# Changing a nanobody against a STAS-domain protein

The target is a putative NTP-binding protein from Methylophaga that contains a STAS domain; the sequence shown may be only one domain.

Target sequence: MTVSLDDATQRLIVSDVLTFETVAQNLAQSEPLIAELTTINVDLENVEHSDSAGLALLIQWLRMAKQQDKAIYFSNLPTQMQAMAKASGLETLLPQESL

Starting nanobody: QVQLVESGGGSVQAGGSLRLSCAASGVTSSFFGVGWFRQAPGKQREFVAAIFVDVGLTYYADSVKGRFTITRDNAKNTMYLQMDSLKPEDTAVYYCNAQSVRSSSSVDSYWGQGTQVTVSS

A model of the two together, with the target as the first chain:
Amino acid sequence: MTVSLDDATQRLIVSDVLTFETVAQNLAQSEPLIAELTTINVDLENVEHSDSAGLALLIQWLRMAKQQDKAIYFSNLPTQMQAMAKASGLETLLPQESL
Amino acid sequence: QVQLVESGGGSVQAGGSLRLSCAASGVTSSFFGVGWFRQAPGKQREFVAAIFVDVGLTYYADSVKGRFTITRDNAKNTMYLQMDSLKPEDTAVYYCNAQSVRSSSSVDSYWGQGTQVTVSS
Repeated sequence: MTVSLDDATQRLIVSDVLTFETVAQNLAQSEPLIAELTTINVDLENVEHSDSAGLALLIQWLRMAKQQDKAIYFSNLPTQMQAMAKASGLETLLPQESL
Repeated sequence: QVQLVESGGGSVQAGGSLRLSCAASGVTSSFFGVGWFRQAPGKQREFVAAIFVDVGLTYYADSVKGRFTITRDNAKNTMYLQMDSLKPEDTAVYYCNAQSVRSSSSVDSYWGQGTQVTVSS
């Protein structure tokens, strides 16, 4: 499980599987990357499987961005994650990139 | 400083129910997530269930979906695992786990000492 910064696009690339066991590692890996950004763009295209642990991670990144007074956007949210956000009443909390 | 204490374990016949509790003390910040793991003799510890506190999302291992329910009492800093339709395969020591996010965006992880659940056929 990794999170990395794509230098060409300045997007945070999230890959592999998001689970309860990996959330702390993802938060630790992302902290120094987020510190370098003024606008945080999270790309979920390479996420192979996501569930409510993945959604909770996105909410935590929202909190980090708010704490640092930074804008954050999510792109390529997996369909499962969008459905979970809607079912949980959280869909309006996730700013999404329109294109 | 943060201490987690499990209770509610015991012996029950297959098909029965138990309710585990995990009480937290020494808490100086809210938890991000709280959950349960279990370890059977000779096996690796495995994830059972979790709740992400602020958003209220729950997460279950496939082996327990539909049989186990995790809940939390925010006022008491206590989480619960209701275990219904218990099977002998659920026999294990159950550990509670909590993750705390500090204002610096650091994540700390805390573990309880465990409580035994034994399900006989």

Numbering is sequential along each chain, not an antibody scheme. All structures and binding outcomes here are predicted, and none is measured.

The starting binder surrounds the target's loop residue F20 with framework F37 and F47, CDR2 A50, F52 and Y59, and CDR3 Q99. CDR2 also lies along a target helix: binder F52 meets A53 and A56, V55 meets I59, and D54 forms a salt bridge with R63. Binder F32 in CDR1 rests against target V23, A56 and Q60, while V107 in CDR3 reaches A24 and L27.

Every change is to the binder. Each mutant is built on and compared with the reference, the best design so far, initially this one.

## 1. L57Y and T58I

These CDR2 changes leave predicted binding about unchanged. Binder L57 packs against target S52, L55 and L90. Tyrosine keeps only the S52 contact but adds hydrogen bonds to S52 and S88, while position 58 loses its backbone hydrogen bond to S52. The gains may offset the losses. The reference stays.

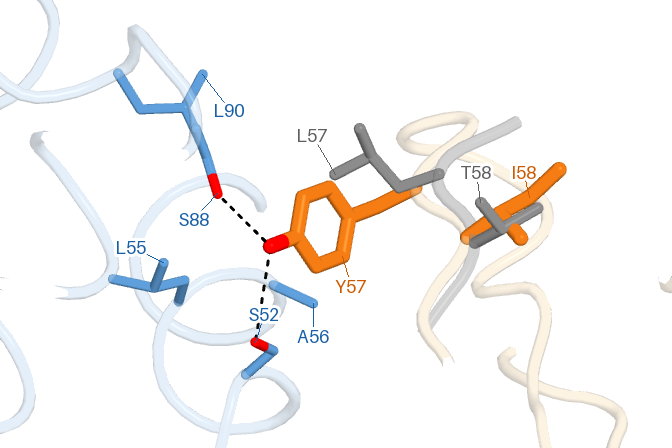
L57Y and T58I near target S52, L55, S88 and L90, with the old binder laid onto the new pose, old side chains gray, new ones orange and target residues blue. Throughout, dashed lines are the polar contacts of just the one model drawn; a bond that most other predictions lack is treated as absent in the text.

## 2. F52L and Y59S

This CDR2 mutant ranks far worse and is dropped. No reliable placement on the target emerges. Both original aromatic rings touch target F20 and A53, so shrinking them together plausibly removes too much shared packing, though their separate effects are unknown.

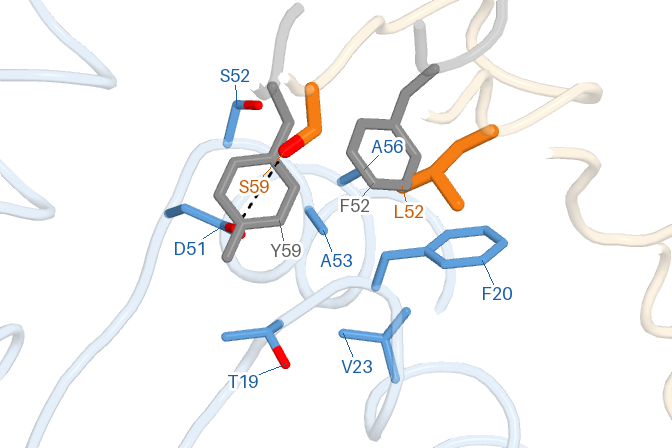
F52L and Y59S with target F20, D51, A53 and A56.

## 3. Y59D

Predicted binding is improved by Y59D alone. Tyrosine lies against target T19, F20 and A53 and hydrogen-bonds to D51. The shorter aspartate instead hydrogen-bonds to target S52 and to the backbone of S52 and A53. Exposed backbone NH groups at the start of a helix suit a carboxylate, which may outweigh the like charge of nearby target D51. This mutant becomes the reference.

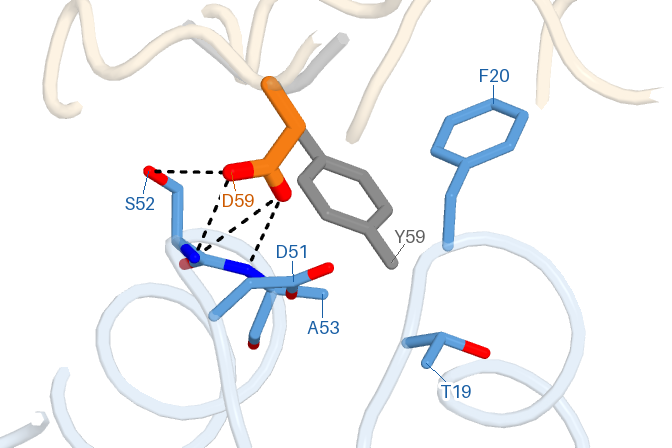
Y59D beside target F20, D51, S52 and A53.

## 4. L57H and S103N

The pair ranks worse and is not kept. Histidine retains target S52 but loses leucine's contacts with L55 and L90, and binder T58 loses its backbone hydrogen bond. In CDR3, position 103 only grazes the target before and after. Lost nonpolar packing at 57 is the likelier cause.

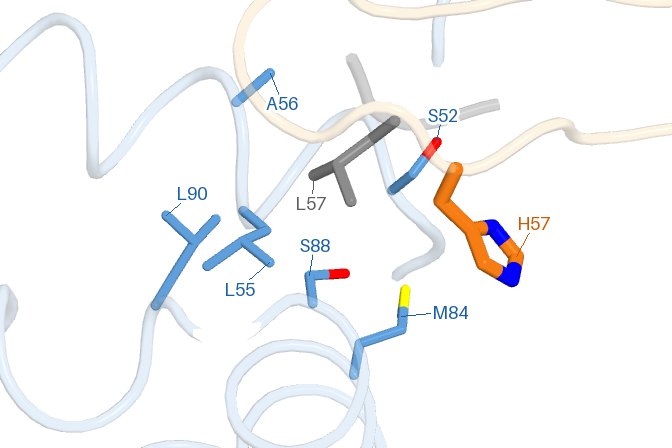
L57H near target S52, L55 and L90.

## 5. D54S and L57Y

Predicted binding is greatly reduced, with no dependable model of the complex. Serine cannot keep the salt bridge from binder D54 to target R63, and the leucine that meets target L55 and L90 is also gone. Tyrosine at 57 is tolerated in mutant 1, which points to D54S or the combination. The reference stands.

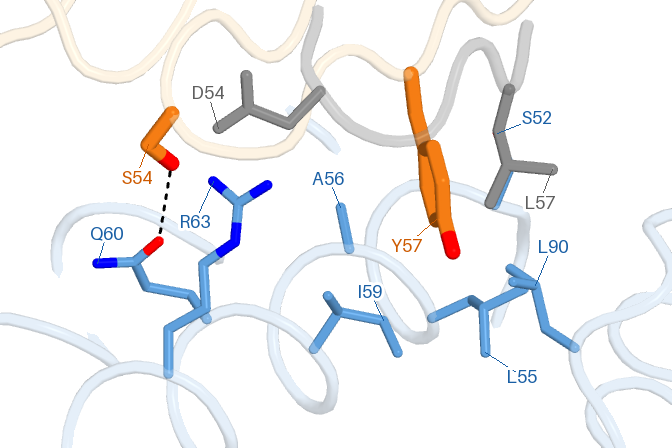
D54S and L57Y with target L55, Q60, R63 and L90.

## 6. D54Q

With D54Q, predicted binding is essentially unchanged. Neutral glutamine gives up the salt bridge and only brushes target Q60 and R63. The charge pair therefore seems dispensable here, and its loss alone is unlikely to explain mutant 5. The reference keeps D54.

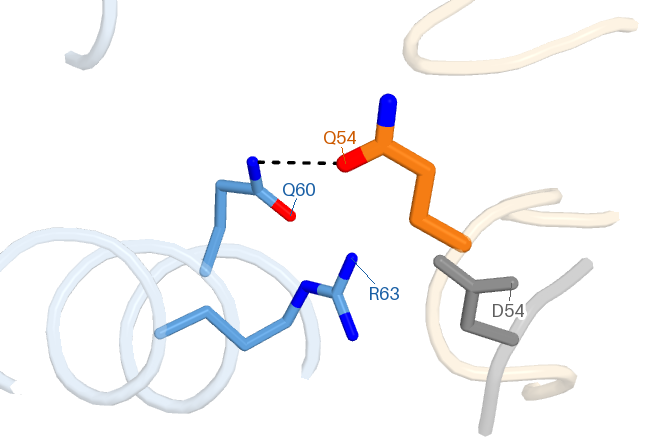
D54Q beside target Q60 and R63.

## 7. G33D

This CDR1 change ranks worse. Glycine hardly reaches target F20, whereas aspartate presses against it, and binder Q99 loses its own contact with that ring. A carboxylate beside a nonpolar side chain probably sheds water without finding a polar partner. G33 stays.

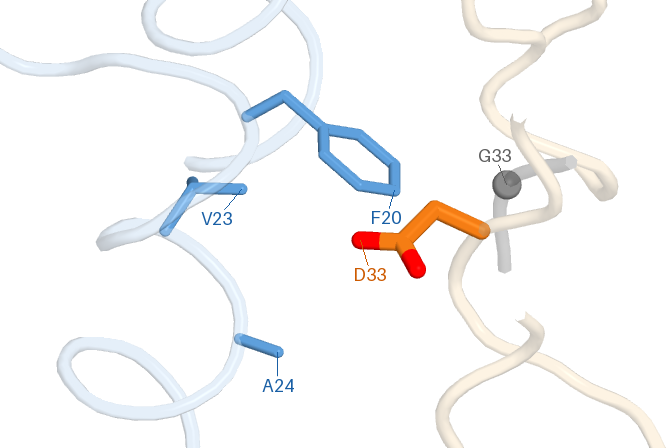
G33D near target F20, V23 and A24.

## 8. L57K and S103E

Predicted binding is reduced again. Like histidine, lysine at 57 touches only target S52, leaving L55 and L90, and binder T58 again loses its backbone hydrogen bond. Binder E103 just skims target Q67. The resemblance to mutant 4 suggests that 57 matters more, although neither mutant isolates it. Both changes are discarded.

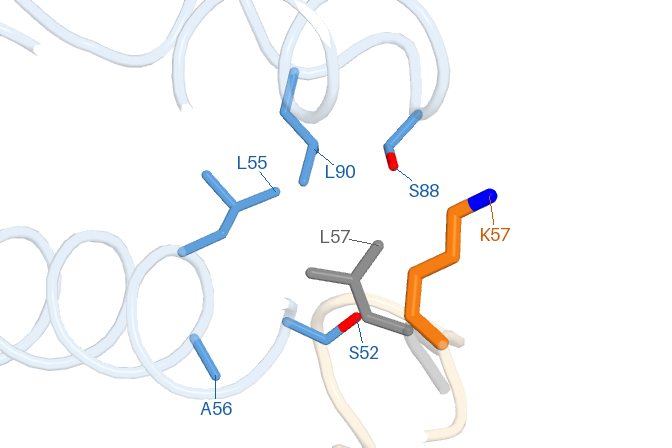
L57K near target S52, L55 and L90.

## 9. V55I and V101Q

This mutant ranks worse and is set aside. In CDR2, isoleucine meets the same target A56 and I59 as valine. In CDR3, position 101 trades packing against target L27 for a hydrogen bond to Q60, and binder S104 and S105 gain hydrogen bonds too. Those polar contacts may not repay the lost hydrophobic one, but the larger residue at 55 could also contribute.

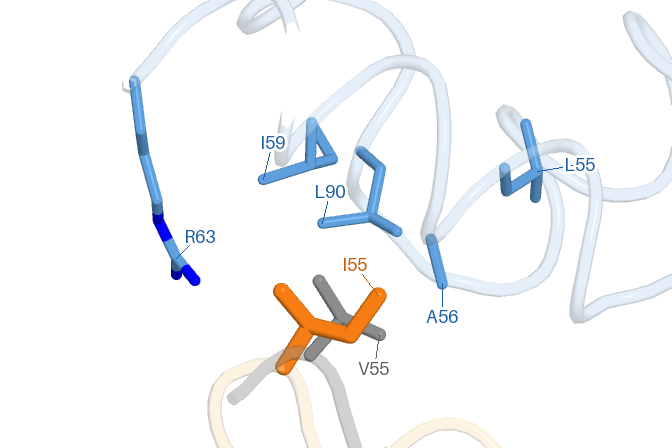
V55I with target A56, I59 and L90.

## 10. S104G

S104G makes no clear difference to the ranking. This CDR3 serine scarcely touches target E31; glycine forms a backbone hydrogen bond to it, and binder V107 gains contact with target A28. These peripheral additions appear to count for little, and the reference stays.

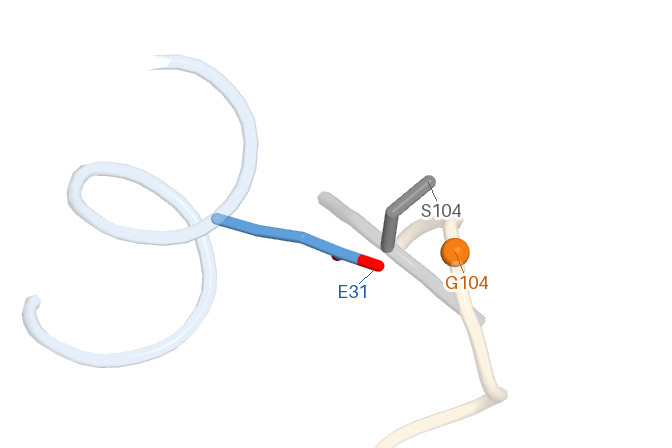
S104G beside target E31.

## 11. D54E and L57I

Together these changes improve predicted binding. The longer glutamate keeps the salt bridge to target R63 and adds a hydrogen bond to Q60. Isoleucine keeps leucine's contacts with target S52, L55 and L90 and adds A56. Each retains its chemistry with a different reach or shape, and either could account for the gain. Both enter the reference.

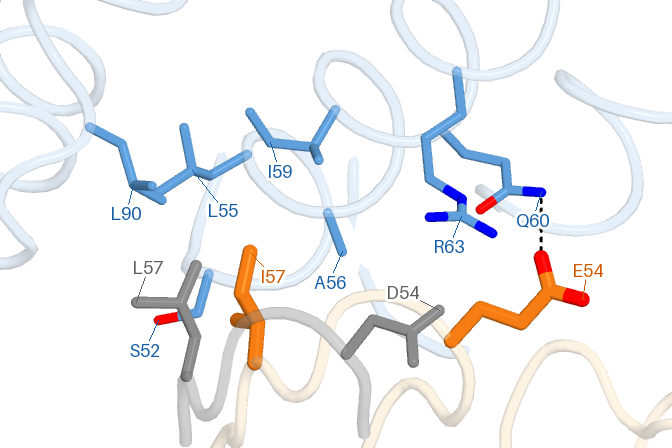
D54E and L57I with target S52, L55, A56, Q60, R63 and L90.

## 12. D59N and S103G

The mutant ranks better and becomes the reference. Aspartate at 59 sits near the like-charged target D51, whereas neutral asparagine hydrogen-bonds to both D51 and S52. Position 103 only brushes target E31 with either residue. Turning repulsion into a hydrogen bond is the likely benefit, though an effect of glycine on CDR3 cannot be excluded.

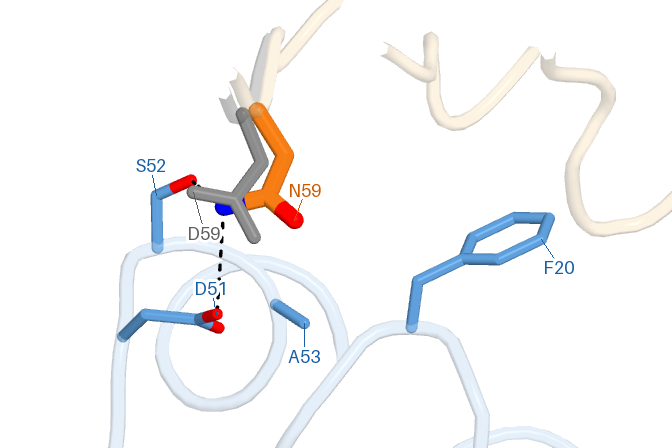
D59N with target D51, S52 and A53.

## 13. V34I and S104G

Predicted binding is about unchanged. Position 34 in CDR1 makes only glancing contact with target F20 as either valine or isoleucine, and 104 has no consistent target contact before or after. Neither change is adopted.

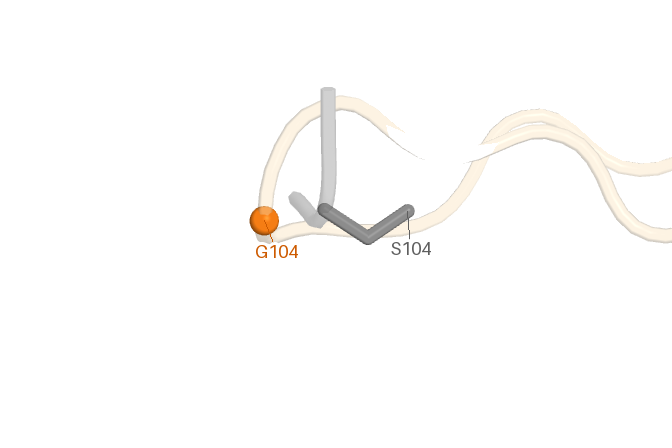
S104G, with no target residue close enough to draw.

## 14. A50Q and V55F

These CDR2 changes rank worse. Glutamine still touches target F20, but binder F52 no longer does. Phenylalanine at 55 keeps target I59 and trades A56 for L90 and L93. Binder F37 also loses target E21, and binder E54 loses its hydrogen bond to Q60. Extra bulk at either position may displace well-seated neighbours, so the reference keeps A50 and V55.

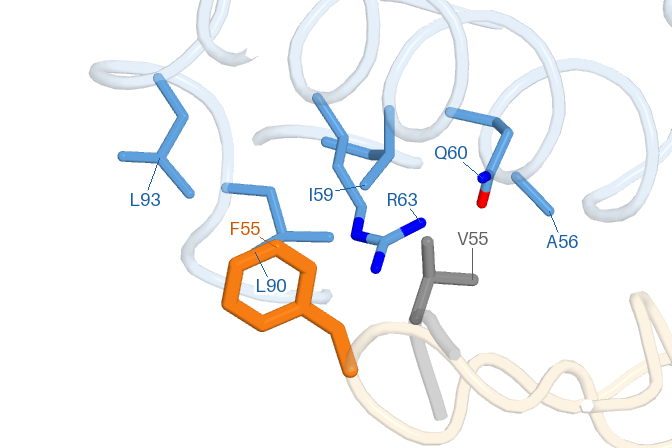
V55F with target A56, I59, L90 and L93.

## 15. S100E and S104G

This CDR3 mutant ranks about level with the reference, which stays. Neither position holds a lasting contact with the target before or after, so the added charge and flexibility probably leave the interface undisturbed.

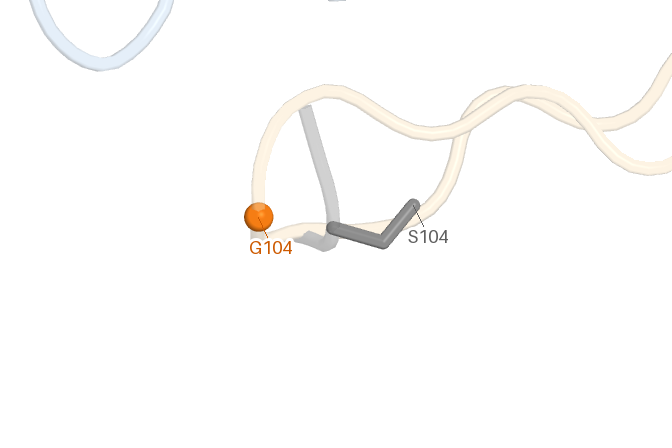
S104G, with no target residue near enough to show.

## 16. I57S and Q99Y

Predicted binding falls sharply, and the binder cannot be placed with confidence. Serine removes most of the side chain that rests on target S52, L55 and A56. Tyrosine adds bulk where binder Q99 meets target F20 and A24. Lost packing, crowding or both could be responsible. The pair is dropped.

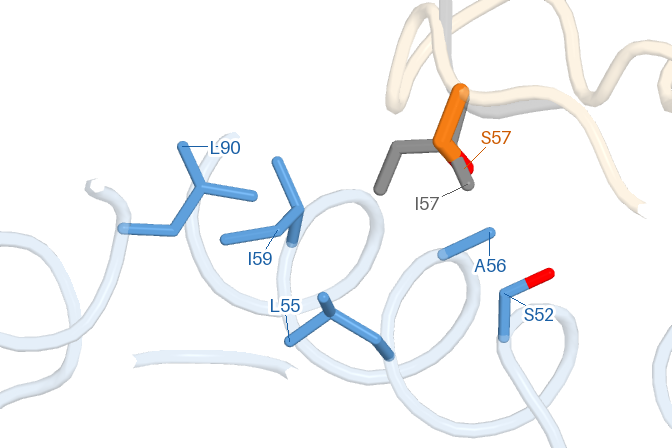
I57S, laid onto the reference pose, with target S52, L55, A56 and L90.

## 17. A50P and I57L

This mutant ranks far worse and is discarded. It yields no trustworthy complex. Leucine at 57 is accommodated in earlier references, so suspicion falls on proline. Binder A50 lies against target F20 from a β-strand, which proline's constrained backbone and missing NH could distort.

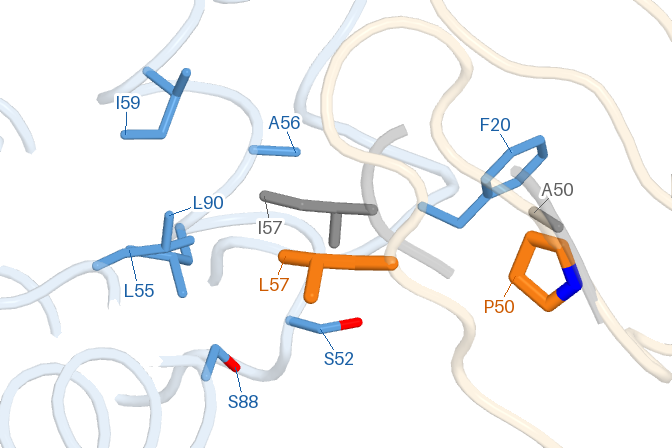
A50P and I57L with target F20, S52, L55 and A56.

## 18. F32L and F52N

Predicted binding is greatly reduced, and the binder's position becomes uncertain. In the reference, binder F32 covers target V23, A24, L27 and Q60, and binder F52 covers F20, V23, A53 and A56. Losing both rings probably strips the centre of the interface. Both mutants that replace F52 fare badly, but each carries another change. The reference stands.

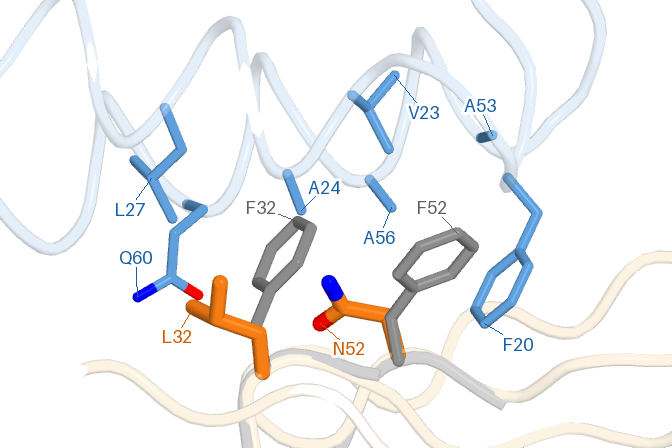
F32L and F52N, laid onto the reference pose, with target F20, V23, L27, A53 and A56.

## The best design

Mutant 12 is the best overall. It differs from the start by D54E, L57I, Y59N and S103G, ranks far better, and has a confidently predicted interface.

Final nanobody: QVQLVESGGGSVQAGGSLRLSCAASGVTSSFFGVGWFRQAPGKQREFVAAIFVEVGITNYADSVKGRFTITRDNAKNTMYLQMDSLKPEDTAVYYCNAQSVRGSSSVDSYWGQGTQVTVSS

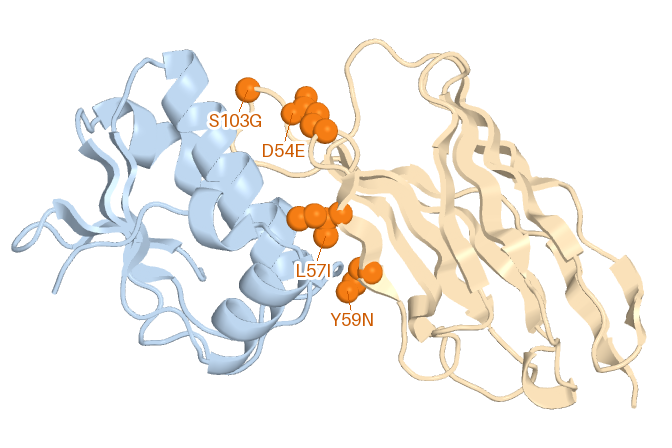
The final complex, with the target pale blue, the binder pale orange and side chains that differ from the start as orange spheres.

## What this target wants from a binder

The predictions favor a largely nonpolar enclosure for target F20, formed by binder F37, F47, A50, F52 and Q99, with small residues at 33 and 50. They also favor keeping aromatic F32 and F52 over the patch around target V23. Binder V101 and V107 extend the nonpolar cover around target A24.

Along the helix bearing target L55, A56 and I59, the best design uses compact aliphatic side chains, V55 and I57. Tyrosine at 57 is tolerated in one mutant, where it finds hydrogen bonds.

Polar groups are favored at the two ends of this stretch. Position 59 suits a short hydrogen-bonding side chain, best represented by asparagine against target D51 and S52. Glutamate at 54 reaches target Q60 and R63, although a charge there does not appear essential. Binder positions 34, 100 and 104 are indifferent to the changes tried.

The predictions argue against aspartate at 33, next to target F20. From paired changes, and so less certainly, they also disfavor proline at 50, extra bulk at 50, 55 or 99, histidine, lysine or serine at 57, glutamine at 101, and removing the aromatic rings at 32 and 52.